Q: The binder covers a patch of strands and loops, largely hydrophobic with a pair of acidic side chains, on a DUF3211 domain-containing protein from Sulfolobaceae.

The target sequence is: MKLTSEIKNEHGTSVLTILSDPFFLFPAMLKATNVEKIDNKYKVEIPIKGVFYLPFNLITYVTRYISINSVNYVVNIADFAEHRWGNIKIDVEDKKVKLDLNIPLPLDSINSKILGKRIKEFEKNFNELIRVERIKRKI

The starting minibinder, 83 residues long, is: SDKEKLKKMRKIAEQLYYALKYALENKDKNPLTKKQLKWIKDKIKEYRKYKKILPPSLYDDLDKRRFKLVDDLIEKYEKLINN

In silico complex, binder last:
Amino acid sequence: MKLTSEIKNEHGTSVLTILSDPFFLFPAMLKATNVEKIDNKYKVEIPIKGVFYLPFNLITYVTRYISINSVNYVVNIADFAEHRWGNIKIDVEDKKVKLDLNIPLPLDSINSKILGKRIKEFEKNFNELIRVERIKRKI
Amino acid sequence: SDKEKLKKMRKIAEQLYYALKYALENKDKNPLTKKQLKWIKDKIKEYRKYKKILPPSLYDDLDKRRFKLVDDLIEKYEKLINN
């Protein structure tokens, strides 16, 4: 799956702090059902579909790299006797957030559509999701 | 060509891997439908057809590992349904 997007940002550059938190980002954007810190990585479980649209839980291992105005999540999928590597890069500007995903999904044609829908919903609700999260964190 | 047939075999192997994992893990709780069982049966036949006609010298290291996993899952599955 390859996807690029630009999202209107009503919250300024401080939104990077929230987007750099895997415990917020992966549930909010990809509907991850579990995020767990293990040593210097994050185990992230993402519900996807197998053959016949049957439920399958994708296990990923994520390493976070933070820069001045961006976060890059390096995503490892160890499944079907292979380590597949992708990333999620988020660039924050005062008025917009740039999203660049490259995730090697199993059964890519089905699951690119599923994750694409989740990302579209995240984009649509971005400013409200951030507003709610800022209230929770008292920021 | 053998390259195109190997490409098709790799795709079928991936499909079988996820279908058979589901079938084995959910046999008692969420059994597959007759349509799904027929699809698996037909894909196993197609996978074995490619395996028979393609020389193993074409396999890279990933192919060897993946096809062994699929072979092992097919064996477990066939024991399950023939029991």

How do the two meet?

A: Every structure here is a computed model, and every binding outcome is a prediction from those models rather than a measurement. The binder's first helix lies across target V51, L54, F56, D79, F80 and L107. Its second helix reaches target V51 and F52, and its third meets target F80, A81 and E82.

Q: What happens with Y17W in the first helix, plus R65E and L69I in the third?

A: This design is predicted to impair binding greatly. W17 touches target D79 and F80 but lacks the tyrosine's hydrogen bond to D79. E65 loses the arginine's bond to the target A81 backbone, and I69 loses contact with A81. The missing hydrogen bonds may matter, but the three effects cannot be separated.

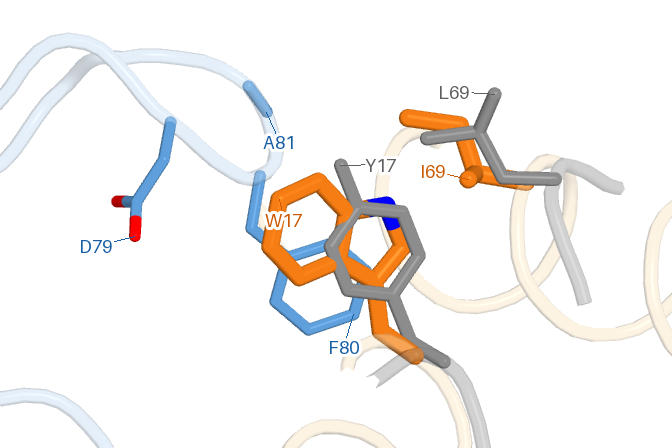
Y17W and L69I near target D79, F80 and A81, with old side chains gray, new ones orange and target residues blue. Only one of the repeated predictions is pictured each time, with dashes for its possible hydrogen bonds; the description keeps to bonds found in a majority of the models.

Q: What about R66F, in the third helix of the starting binder?

A: It comes out behind in the prediction. Phenylalanine still rests against target F80, but gives up a hydrogen bond to that residue's backbone and a salt bridge to target E82. Binder R65 also loses its bond to the target backbone, so weaker anchoring of this loop is a plausible cause.

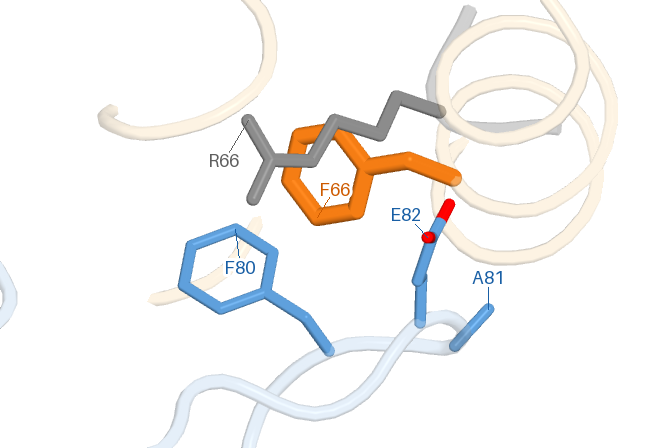
R66F beside target F80, A81 and E82.

Q: And E14M, in the first helix?

A: It is predicted to improve binding, and this design becomes the baseline. Both side chains lie against target F80 and L107. Methionine probably suits those hydrophobic neighbors better than a charged carboxylate, which is costly to shield from water.

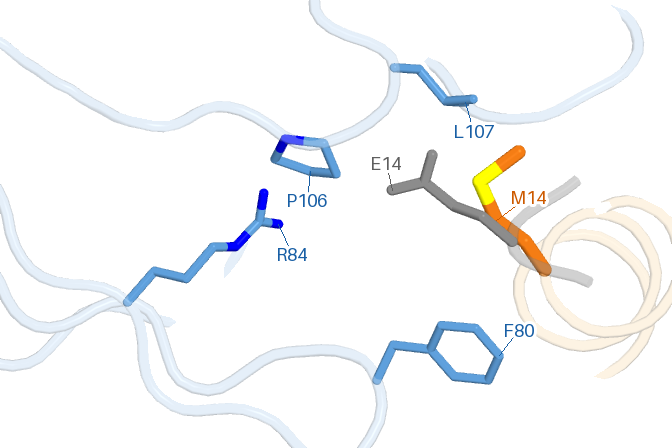
E14M among target F80, R84, P106 and L107.

Q: With M14 in place, what does A19V do in the same helix?

A: The change is predicted to be helpful and joins the baseline. Alanine only grazes target V51, whereas valine sits against both V51 and F52, apparently filling spare room beside them. Binder L32 also picks up contact with target L54.

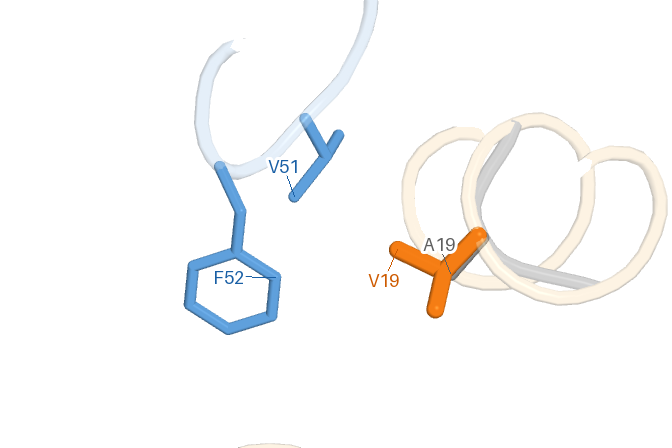
A19V next to target V51 and F52.

Q: How do A13Y and K21M in the first helix fare with Q36S in the second?

A: Together they are predicted to diminish binding. Y13 makes fuller contact with target F80, and M21 meets target F56 as lysine does, but S36 lets go of target F52. Binder M14, Q15 and Y18 also lose contacts. These losses may outweigh the gain, though no single change can be blamed.

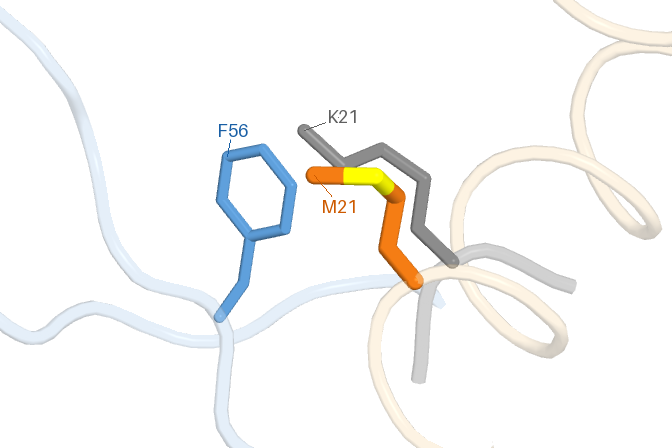
K21M beside target F56.

Q: What does R66F do on the baseline carrying M14 and V19?

A: Here it is predicted to be very harmful. Arginine bonds to the target F80 backbone and pairs with target E82, and a phenylalanine side chain can do neither. The variant cannot be placed reliably on the target, so its contacts are unknown.

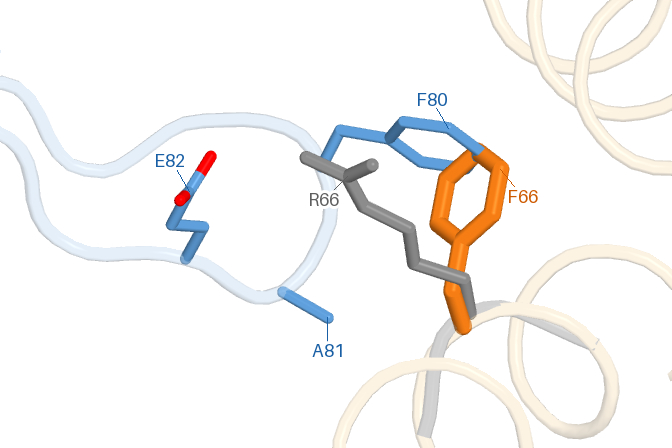
R66F laid onto the earlier design's pose, near target F80, A81 and E82.

Q: What about L62M, in the third helix?

A: It comes out far behind in the prediction. Methionine touches target E82 just as leucine does, but binder R65 loses its bond to the target A81 backbone, and binder Y18 leaves target V51. The local contact does not explain so large an effect.

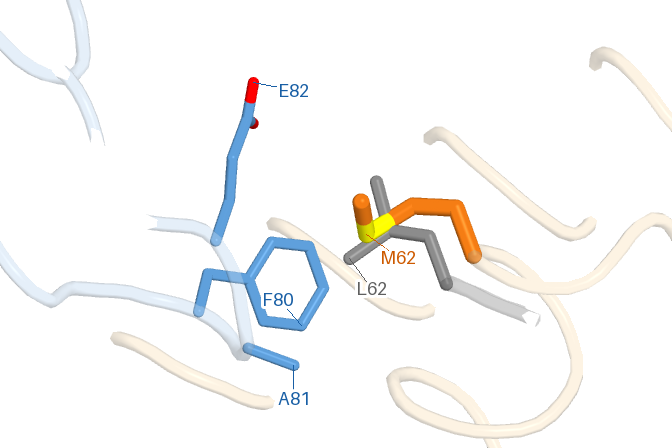
L62M near target F80, A81 and E82.

Q: How does Y22F, in the first helix, compare?

A: It is predicted to be harmless, with no clear gain, so the baseline stands. Either ring lies against target L54 and P55, suggesting that the hydroxyl adds little.

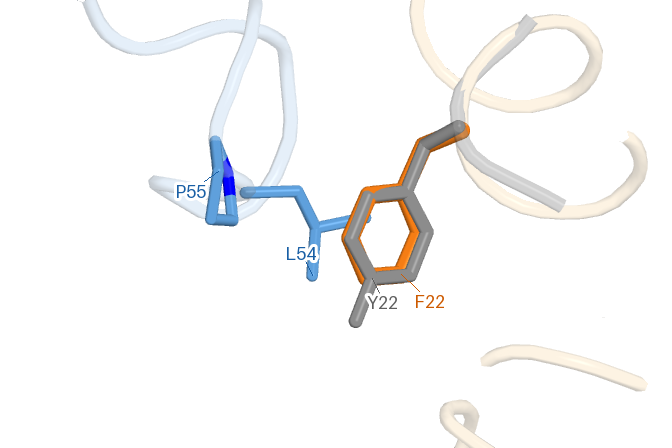
Y22F beside target L54 and P55.

Q: And V70T, in the third helix?

A: This change is predicted to impair binding. Threonine is similar to valine in size but polar, and the contact with target F80 fades to a graze. Binder Y17 also loses its hydrogen bonds to target D79 and F80. Despite some contacts gained elsewhere, a nonpolar side chain seems preferable here.

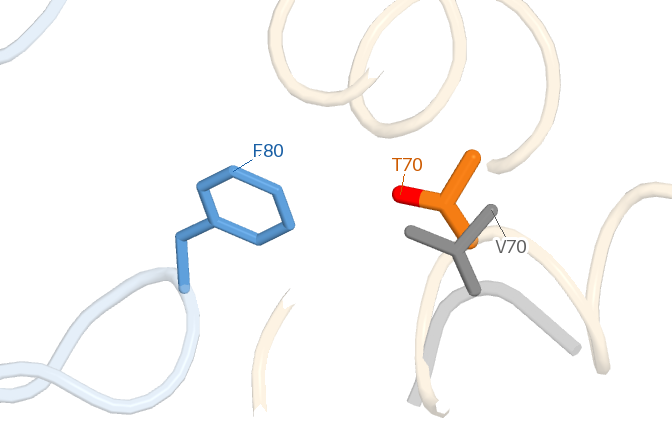
V70T next to target F80.

Q: What comes of combining E4K, Y22F and L69M?

A: The design comes out about level in the prediction and is not kept. Position 4, early in the first helix, has no lasting target contact either way. F22 preserves the ring's contacts, and M69 adds target A81 to its contact with F80, while binder Y18 loses target P106.

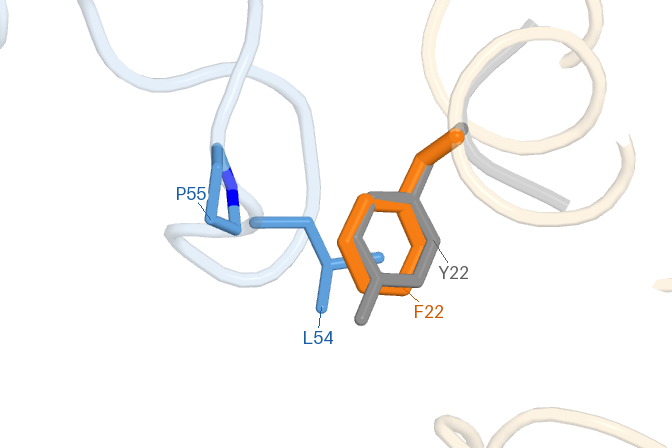
Y22F with target L54 and P55.

Q: What about Q36Y, in the second helix?

A: Predicted binding is essentially unchanged, and the baseline keeps Q36. Tyrosine leans on target F52 as glutamine does, while binder Y18 loses some contact with target D79 and P106. The added ring brings no evident net benefit.

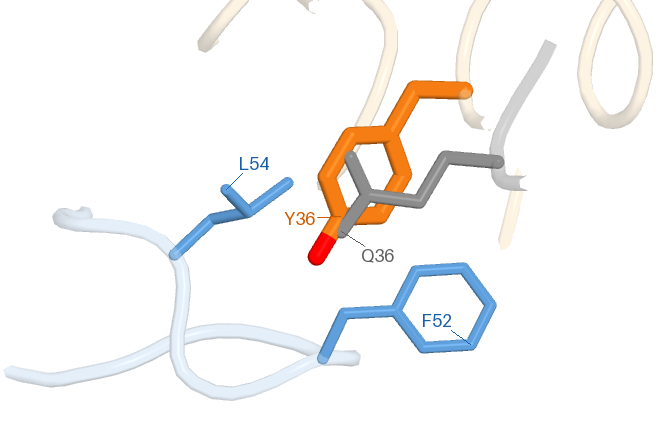
Q36Y near target F52 and L54.

Q: And Y22E?

A: It is predicted to diminish binding. Glutamate keeps target P55, reaches target F56 and hydrogen-bonds to the target N57 backbone. However, both it and binder L32 lose target L54. The new polar bond apparently cannot replace a ring covering that hydrophobic surface.

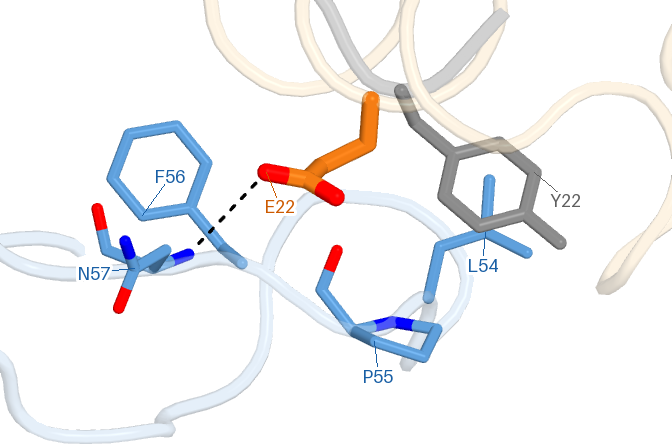
Y22E among target L54, P55, F56 and N57.

Q: What happens with A13N and Y17W, plus L32K in the loop after the first helix?

A: The combination comes out far behind in the prediction. N13, like alanine, only brushes target F80. W17 retains a hydrogen bond to target D79, but loses the baseline tyrosine's contact with target F56 and its bond to the F80 backbone. K32 comes away from target L54. Either site could contribute.

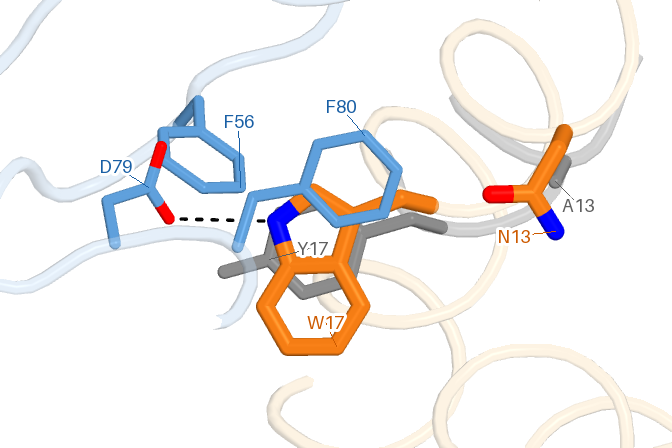
Y17W and A13N near target F56, D79 and F80.

Q: How does R66Q fare?

A: It is predicted to be harmless, though it is not carried forward. Glutamine loses the salt bridge to target E82 while keeping the contact and backbone hydrogen bond with target F80. Set beside R66F, this suggests that the backbone bond matters more than the charge.

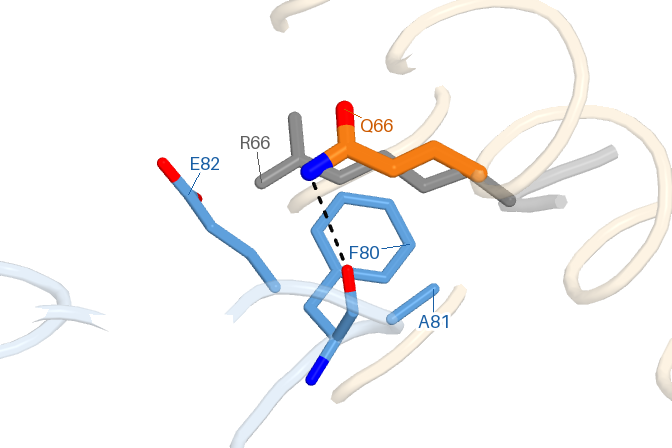
R66Q beside target F80, A81 and E82.

Q: What about K21V and Y22F, together with P55S in a binder loop?

A: This design is predicted to boost binding, and all three changes enter the baseline. V21 takes over lysine's contact with target F56, and F22 stays against target L54 and P55. The binder's own position 55 has no lasting target contact before or after. Valine may be a better neighbor for the target ring, but the contacts do not explain the gain, and Y22F alone is predicted to be neutral.

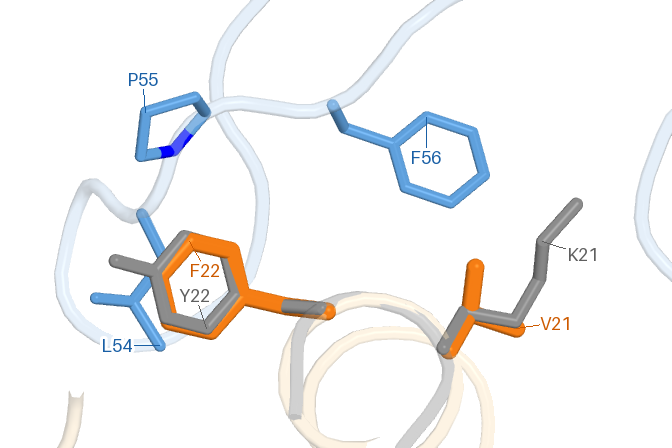
Y22F and K21V with target L54, P55 and F56.

Q: And Q36D, on that baseline?

A: It is predicted to be harmful, so Q36 stays. Aspartate loses target F52, perhaps because it is shorter and charged. Binder Q15 and Y18 also shed contacts, although binder M14 gains one with target V51.

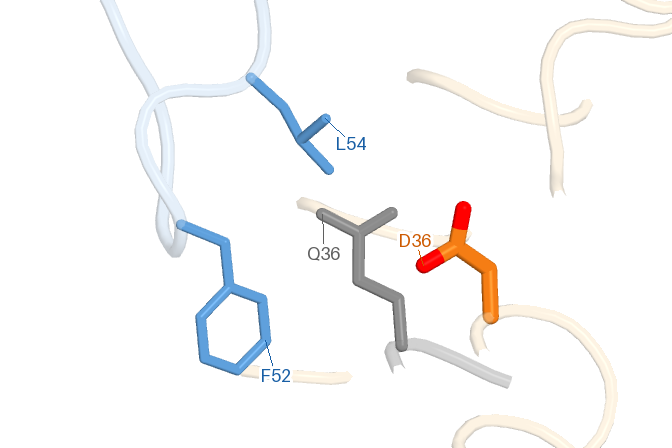
Q36D near target F52 and L54.

Q: Which design is best overall?

A: The one carrying E14M, A19V, K21V, Y22F and P55S comes out far ahead of the start in the prediction, with a confidently modeled interface.

Its sequence is: SDKEKLKKMRKIAMQLYYVLVFALENKDKNPLTKKQLKWIKDKIKEYRKYKKILSPSLYDDLDKRRFKLVDDLIEKYEKLINN

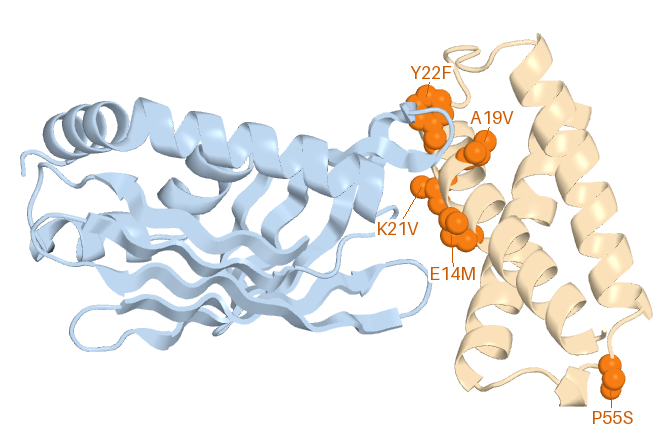
The final complex, with the target pale blue, the binder pale orange and side chains that differ from the start as orange spheres.

Q: What does this target want from a binder?

A: The predictions favor hydrophobic coverage from the first helix: methionine at 14 against target F80 and L107, valine at 19 against target V51 and F52, and an aromatic ring at 22 over target L54 and P55. Binder Y17 and Y18 combine ring contacts with hydrogen bonds to target D79, though Y18 is never varied and Y17W falls behind only alongside other changes.

Elsewhere, they favor a side chain at 36 long enough to reach target F52, such as glutamine or tyrosine, along with leucine at 62 and valine at 70. Hydrogen bonds to the target backbone at F80 and A81 also appear valuable, from arginine or glutamine at 66 and arginine at 65. The predictions disfavor acidic side chains at 14, 22 and 36, methionine at 62, phenylalanine at 66 and threonine at 70.